# Nanobody swaps against a Cerasicoccus STAS domain-containing protein

The target was a STAS domain-containing protein from Cerasicoccus.

Target sequence: MSTEHFTVQDLENGRLILLQGQLHAAACGSMNDDLLAVCEETDGPVTFDLGGVSFVASSFLRTVLTVNRAKARDAGFAIINVQPEVKKVFKMAGLWDALGMSKTN

Starting nanobody, numbered sequentially rather than by an antibody scheme: QVQLQESGGGLVQAGGSLRLSCAASGSLKNFYMGGWYRQAPGKQRELVAAIFPKGKTGYANSVKGRFTISRDNAANTVYLQMNSLKPEDTAVYYCNVYEKVGGVILEAYWGQGTQVTVSS

Folding the sequences together gives this model.
Amino acid sequence: MSTEHFTVQDLENGRLILLQGQLHAAACGSMNDDLLAVCEETDGPVTFDLGGVSFVASSFLRTVLTVNRAKARDAGFAIINVQPEVKKVFKMAGLWDALGMSKTN
Amino acid sequence: QVQLQESGGGLVQAGGSLRLSCAASGSLKNFYMGGWYRQAPGKQRELVAAIFPKGKTGYANSVKGRFTISRDNAANTVYLQMNSLKPEDTAVYYCNVYEKVGGVILEAYWGQGTQVTVSS
């Protein structure tokens, strides 16, 4: 599945999801449900690549927490290539602590 | 502190092959993902291929069937075998590696890049 804001690369038993653009509240309104659906379609690990993402709204952060809850303890979940400005949003929202970001910064 | 060194780039004629190597300076005990990216002048850096634990891989559509990513755990090295090269593959190729230790937001070790030039 591909949308304006993300592309899915299927792995043998998981997914790499390449997100891009500015994920404003309006964009997230339609994107977040599609994103959750593609994460649920695999029993394997999910990796979000945010290398193309310059901005995120708070509703995207909630979706990240939902995916983390569903995936991190069993199949696996990771986020890569977080840009500096987006990293600040994660940190201000308290996700830095909730997602366990400190050991490999 | 892990450092990555790329090698194997160069000048090659269209239809030829190259094998890029990305050697880590130390053990990647907590390896999560290795990737090859490329950037041509005036273009954005794009993911070419990725490899995960247990040999799981993914490829950009533009290189499927021509490029193969692989990893040698004993050598701490990630490879990109590039076959049937085209002038459009000309770019600086970068490798990166992620380790995952106690968290889900990861930062990469990056290589310095190696030039691949494909002439017709």

All structures and binding effects were computed predictions, not experimental measurements.

## Trial 1: glycine 58 to aspartate, tyrosine 98 to arginine

Swapping glycine 58 to aspartate and tyrosine 98 to arginine made predicted binding much weaker. In the binder's CDR3 loop, Tyr98 had rested on target Ile80 and hydrogen-bonded to Asn81, while Gly58 in CDR2 had grazed target Leu11. The variant could not be placed reliably, leaving the role of each new charge unclear.

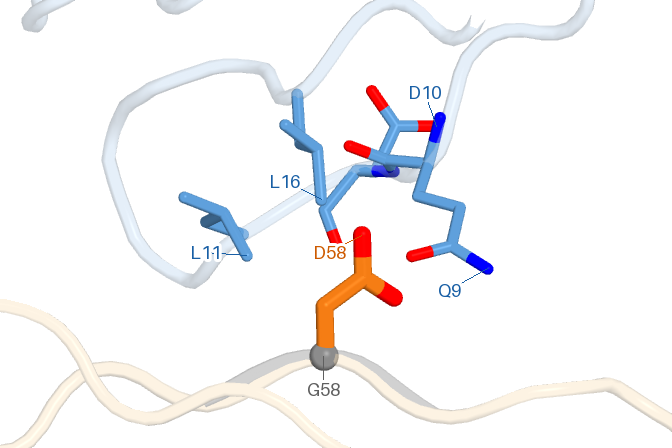
Glycine 58 to aspartate overlaid on the earlier pose, with the old residue gray, the new orange, and target Gln9, Asp10, Leu11 and Leu16 blue. Each close-up shows one of several predicted models, with close polar atoms joined by dashes; the description keeps to bonds found in a majority of the models.

## Trial 2: threonine 57 to valine, glutamate 107 to aspartate

With threonine 57 to valine and glutamate 107 to aspartate, predicted binding moved downward. Glu107 in CDR3 had formed a salt bridge with target Lys87. Aspartate kept the charge but lost the bridge, probably through its shorter reach. Binder position 57 remained marginal to the interface.

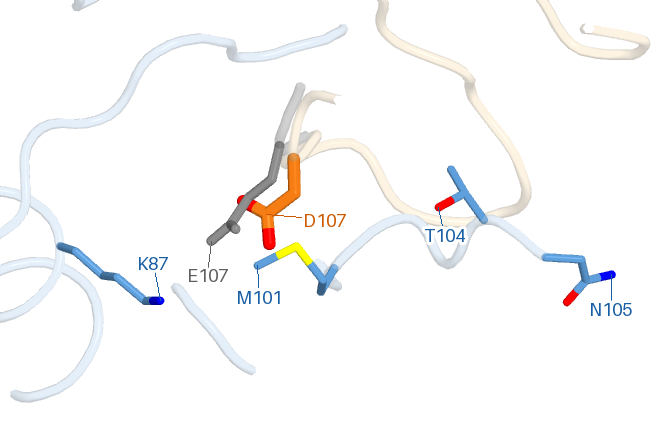
Glutamate 107 to aspartate, with target Lys87 and Met101.

## Trial 3: threonine 57 to lysine, isoleucine 105 to valine

The swaps were threonine 57 to lysine and isoleucine 105 to valine, and the computed outcome was a decline in binding. In CDR3, Val105 kept target Ile79 and Met101 and gained Val82, but lost Phe90 and Leu99, suggesting a poorer fill of this hydrophobic patch. Binder Lys57 only brushed target Leu11.

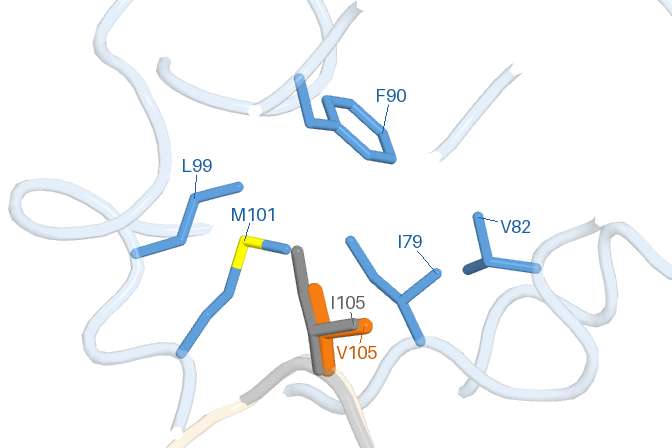
Isoleucine 105 to valine, with target Ile79, Val82, Phe90, Leu99 and Met101.

## Trial 4: glycine 58 to alanine, glycine 103 to proline

After glycine 58 to alanine and glycine 103 to proline, predicted affinity was much lower. Both glycines had made only glancing contact, Gly58 with target Leu11 and Gly103 in CDR3 with target Leu99 and Gly100. No dependable pose emerged, so contacts could not explain the loss.

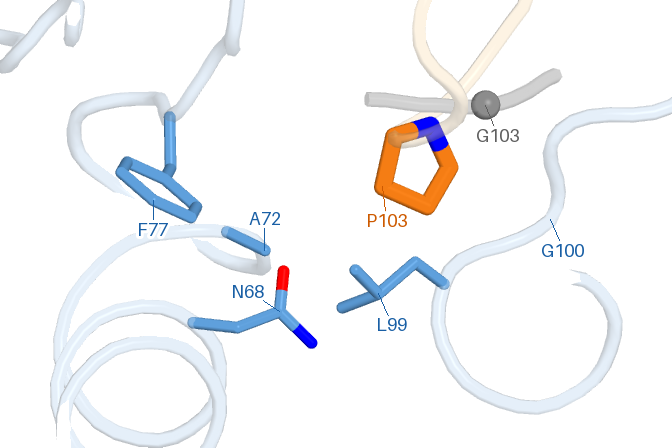
Glycine 103 to proline overlaid on the earlier pose, with target Phe77, Leu99 and Gly100.

## Trial 5: lysine 56 to serine, leucine 106 to alanine

The modelled effect of lysine 56 to serine and leucine 106 to alanine was a large improvement in binding. Ala106 in CDR3 gave up leucine's packing against target Ala78 and Ile80 but kept the backbone hydrogen bond to Ile79. Position 56 in CDR2 traded target Asn13 for Pro45.

The pose shifted, and Tyr32 in CDR1 gained contacts with target Val46, Thr47 and Phe77. Smaller side chains may have let the binder settle better. Both swaps were carried forward.

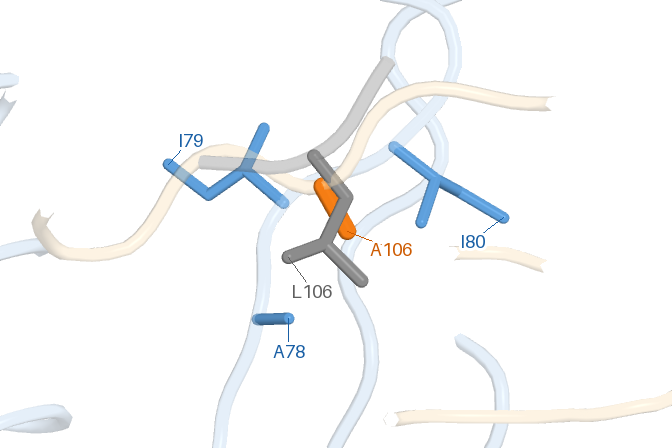
Leucine 106 to alanine, with target Ala78, Ile79 and Ile80.

## Trial 6: tyrosine 32 to arginine, alanine 106 to isoleucine

In predicted binding, tyrosine 32 to arginine with alanine 106 to isoleucine was a large step backward. Binder Tyr32 had hydrogen-bonded to target Val46, Thr47 and Ala78 and leaned on Phe77. No reliable pose was found; losing the ring or restoring bulk at 106 could have been responsible.

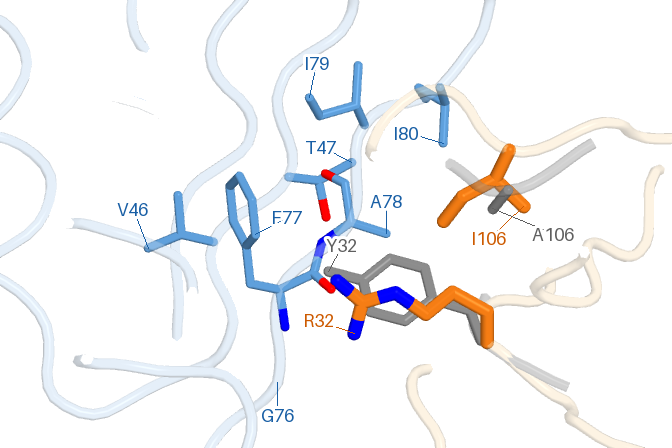
Tyrosine 32 to arginine and alanine 106 to isoleucine overlaid on the earlier pose, with target Thr47, Ala78 and Ile79.

## Trial 7: tyrosine 32 to arginine, phenylalanine 52 to leucine

Swapping tyrosine 32 to arginine and phenylalanine 52 to leucine made computed binding much weaker. Phe52 in CDR2 had lain against target Leu11 and Pro45. Again the variant's placement was uncertain, which cast suspicion on the shared Arg32 without isolating it.

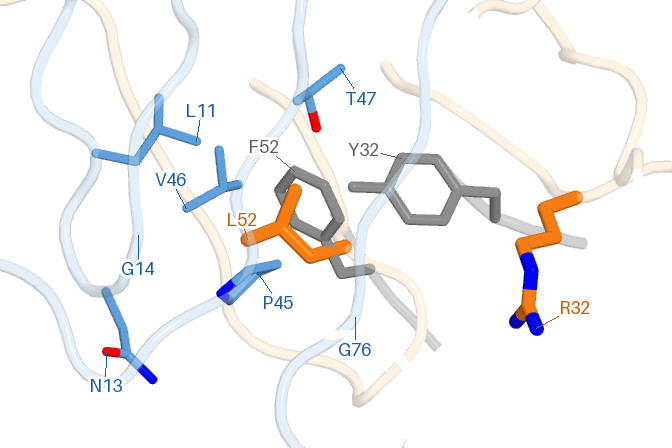
Tyrosine 32 to arginine and phenylalanine 52 to leucine overlaid on the earlier pose, with target Leu11, Pro45 and Thr47.

## Trial 8: glycine 58 to leucine, isoleucine 105 to aspartate

With glycine 58 to leucine and isoleucine 105 to aspartate, predicted binding moved sharply downward. Binder Asp105 met target Ile79 and formed a salt bridge with Lys87, but lost Val82 and Met101. A charge in this greasy patch probably cost more than the bridge returned. Binder Leu58, now against target Leu11, may also have contributed, since every variant replacing Gly58 fared badly.

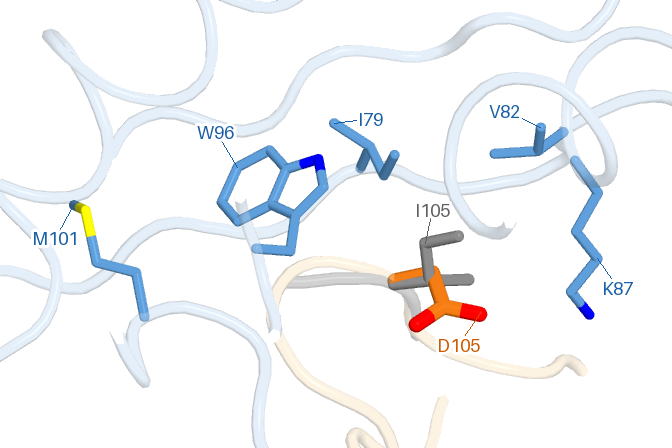
Isoleucine 105 to aspartate, with target Ile79, Val82, Lys87 and Met101.

## Trial 9: glycine 34 to serine, tyrosine 98 to asparagine

The swaps were glycine 34 to serine and tyrosine 98 to asparagine, and the predicted outcome was improved binding. Binder Asn98 still touched target Ile80 and hydrogen-bonded to Asn81, and its compact amide added a bond to that residue's backbone. Ser34 in CDR1 made no lasting contact.

The pose shifted, bringing binder Tyr32 and Met33 onto target Ile80 and binder Tyr37 into a hydrogen bond with target Asp49, although Tyr32 lost some earlier contacts. Both swaps were kept.

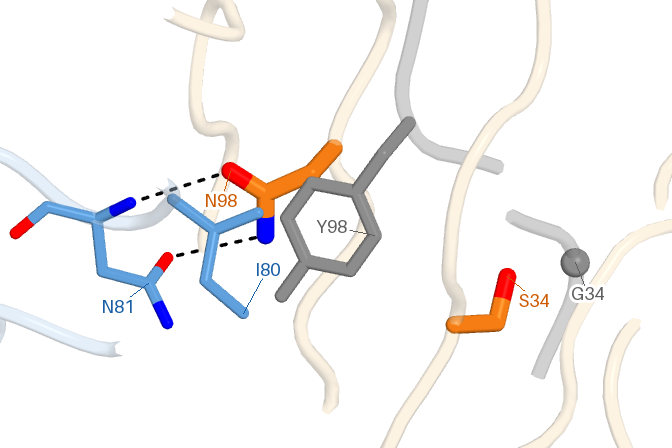
Tyrosine 98 to asparagine and glycine 34 to serine, with target Ile80 and Asn81.

## Trial 10: serine 56 to asparagine, alanine 108 to glycine

After serine 56 to asparagine and alanine 108 to glycine, modelled affinity was lower. Binder Ser56 had by then been hydrogen-bonded to the backbone of target Asn13, whereas asparagine found no stable partner. In CDR3, Gly108 lacked the methyl that had rested on target Asn81. Either loss could have mattered.

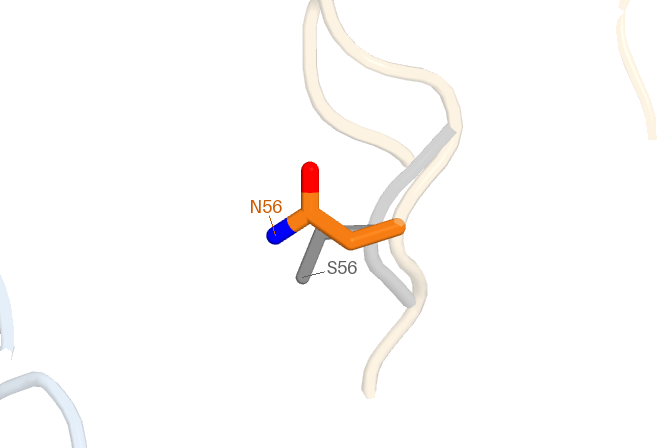
Serine 56 to asparagine, with the old binder overlaid on the new pose and no target residue near enough to draw.

## Trial 11: threonine 57 to valine, valine 104 to isoleucine

Against the best design so far, the effect of threonine 57 to valine and valine 104 to isoleucine was reduced predicted binding. Ile104 in CDR3 kept valine's contacts and reached target Asn68, but binder Lys100 lost its hydrogen bond to the backbone of target Phe77. The extra bulk may have nudged the loop. Binder position 57 stayed peripheral.

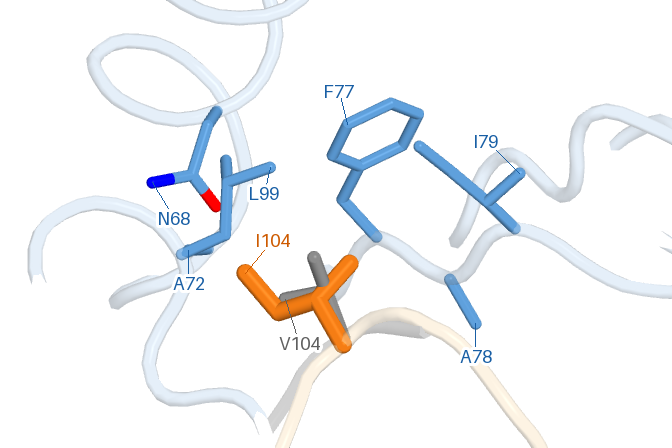
Valine 104 to isoleucine, with target Asn68, Phe77, Ile79 and Leu99.

## Trial 12: lysine 100 to tyrosine, valine 104 to methionine

In computed binding, lysine 100 to tyrosine with valine 104 to methionine was a major step backward. Tyr100 in CDR3 lost lysine's hold on target Phe77 and Ala78. Binder Met104 reached target Asn68 but lost its packing and backbone bond with Leu99, and binder Ile105 left target Leu99 and Met101. Again, a larger residue at 104 may have unsettled the loop.

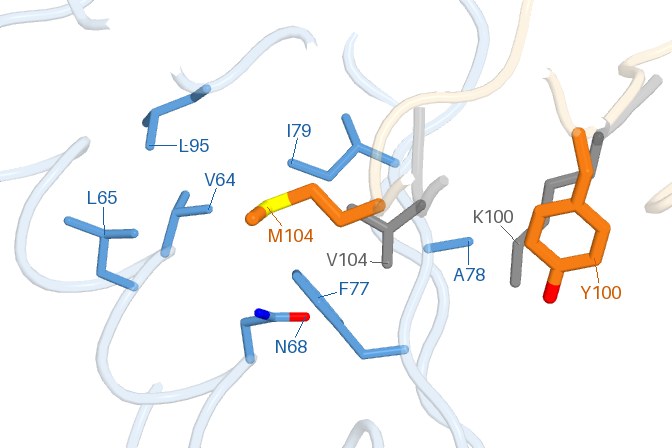
Valine 104 to methionine and lysine 100 to tyrosine, with target Asn68, Phe77 and Ile79.

## Trial 13: serine 56 to methionine, alanine 106 to glycine

Swapping serine 56 to methionine and alanine 106 to glycine made predicted binding much weaker. Binder Gly106 lost the backbone bond to target Ile79 and the contact with Ile80, perhaps because glycine loosened the chain. Binder Met56 lay against target Leu11 and Asn13 but lacked serine's hydrogen bond.

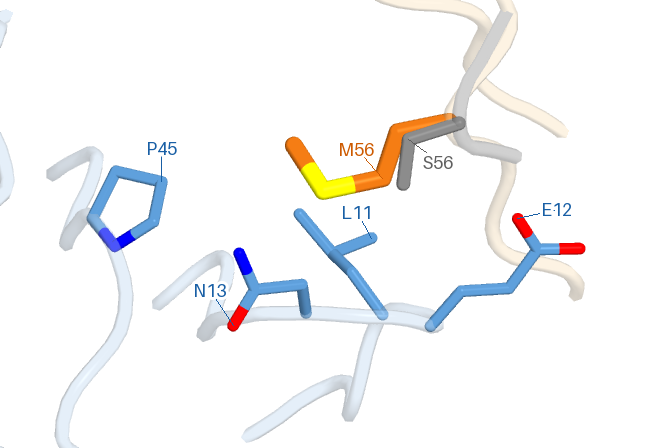
Serine 56 to methionine, with target Leu11, Glu12 and Asn13.

## Trial 14: lysine 100 to arginine, glycine 103 to proline

With lysine 100 to arginine and glycine 103 to proline, predicted binding stayed about level. Binder Pro103 settled against target Gly100 and Met101, while binder Arg100 only skimmed target Phe77 and Ala78, and binder Val104 lost its backbone bond to target Leu99. Gains and losses apparently cancelled, and the pair was not kept.

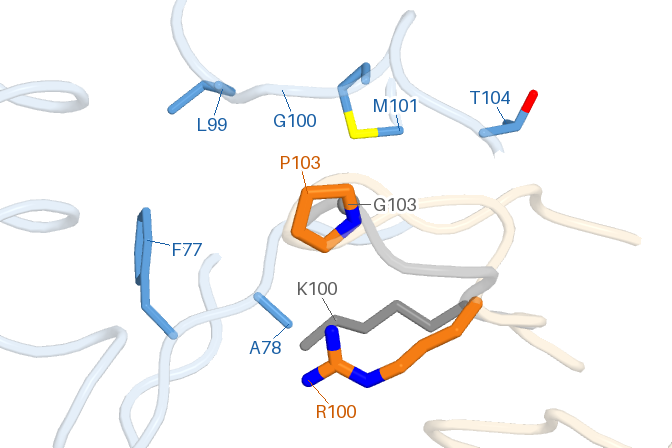
Glycine 103 to proline and lysine 100 to arginine, with target Phe77, Gly100 and Met101.

## Trial 15: phenylalanine 31 to valine, lysine 100 to arginine

The swaps were phenylalanine 31 to valine and lysine 100 to arginine, and the computed outcome was improved binding. This time binder Arg100 preserved lysine's contacts with target Phe77 and Ala78. Binder Val104 gained packing with target Ala78 and Ile79, as did binder Ile105 with target Val82. Position 31 in CDR1 had no stable contact before or after, so any benefit from either swap seemed indirect. Both were carried forward.

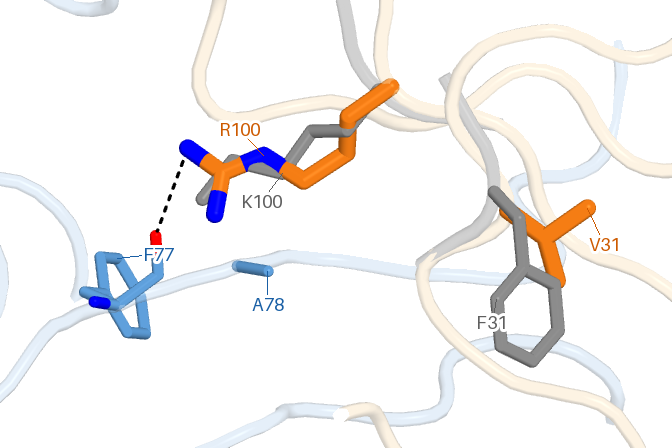
Lysine 100 to arginine and phenylalanine 31 to valine, with target Phe77 and Ala78.

## Trial 16: glycine 103 to aspartate, alanine 108 to glycine

After glycine 103 to aspartate and alanine 108 to glycine, expected affinity was much lower. Binder Asp103 met target Gly100, but binder Gly108 again nearly lost target Asn81, and the hydrogen bonds from binder Tyr37 and Ser56 to target Asn81 and Asn13, respectively, disappeared. A second decline with Gly108 suggested that alanine's methyl mattered.

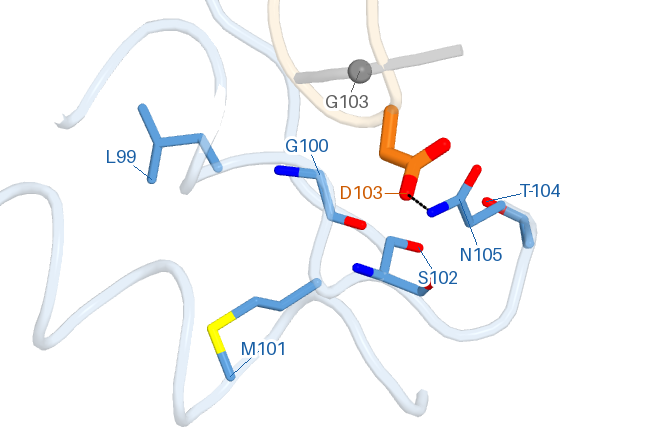
Glycine 103 to aspartate, with target Leu99, Gly100 and Met101.

## Trial 17: phenylalanine 52 to valine, glycine 102 to tyrosine

The predicted effect of phenylalanine 52 to valine and glycine 102 to tyrosine on binding was roughly neutral. Binder Val52 lost the ring's packing against target Leu11 and Thr47, while Tyr102 in CDR3 gained target Met101 and Lys103. One change may have offset the other, and neither was kept.

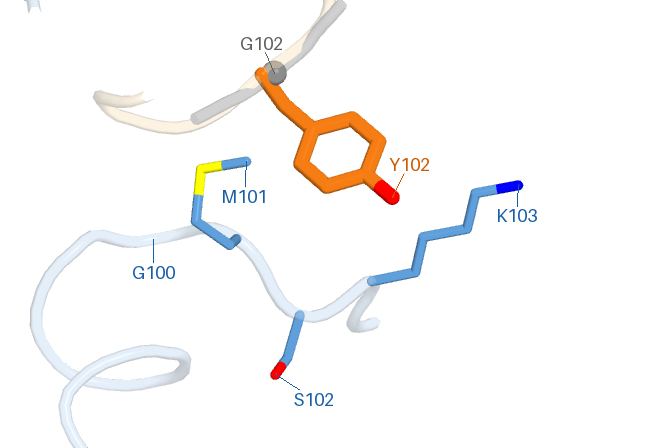
Glycine 102 to tyrosine, with target Gly100, Met101 and Lys103.

## Trial 18: tyrosine 32 to proline, asparagine 98 to tyrosine

In modelled binding, tyrosine 32 to proline with asparagine 98 to tyrosine was a large step backward from the best design so far. Lacking tyrosine's aromatic ring and hydroxyl, binder Pro32 kept target Ala78 but lost Thr47 and Ile80. Binder Tyr98 gave up the bond to the backbone of target Asn81, and binder Tyr37 lost target Asp49. Both swaps plausibly contributed.

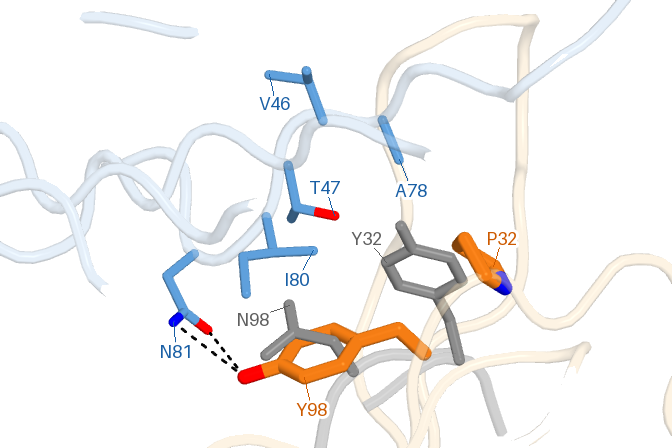
Asparagine 98 to tyrosine and tyrosine 32 to proline, with target Thr47, Ala78, Ile80 and Asn81.

## The final design

The best design came from trial 15 and was predicted to bind far better than the start. It carried Val31, Ser34, Ser56, Asn98, Arg100 and Ala106.

Final sequence: QVQLQESGGGLVQAGGSLRLSCAASGSLKNVYMSGWYRQAPGKQRELVAAIFPKGSTGYANSVKGRFTISRDNAANTVYLQMNSLKPEDTAVYYCNVNERVGGVIAEAYWGQGTQVTVSS

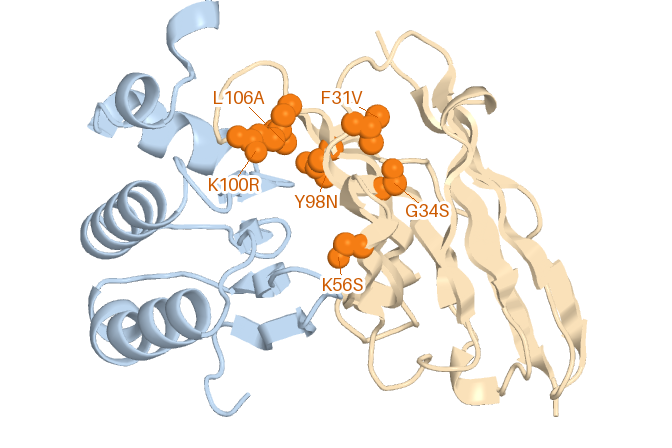
The final complex, with the target pale blue, the binder pale orange and the changed side chains as orange spheres.

## What this target wants from a binder

Because swaps came in pairs, preferences at single positions remained inferences. The predictions favored a CDR3 whose backbone paired with target Ile79 and Leu99. Its preferred side chains were a compact valine at 104, isoleucine at 105 for the hydrophobic patch around target Phe90 and Met101, and alanines at 106 and 108 against target Ile80 and Asn81.

Around that core, they favored hydrogen bonds: binder Tyr32 to target Thr47, binder Asn98 and Tyr37 to target Asn81, binder Ser56 to the target backbone at Asn13, and arginine or lysine at binder position 100 to the target backbone at Phe77.

In the binder, they disfavored replacing Tyr32 or Gly58, enlarging Val104, shrinking or charging Ile105, shortening Glu107, and putting glycine at 106 or 108.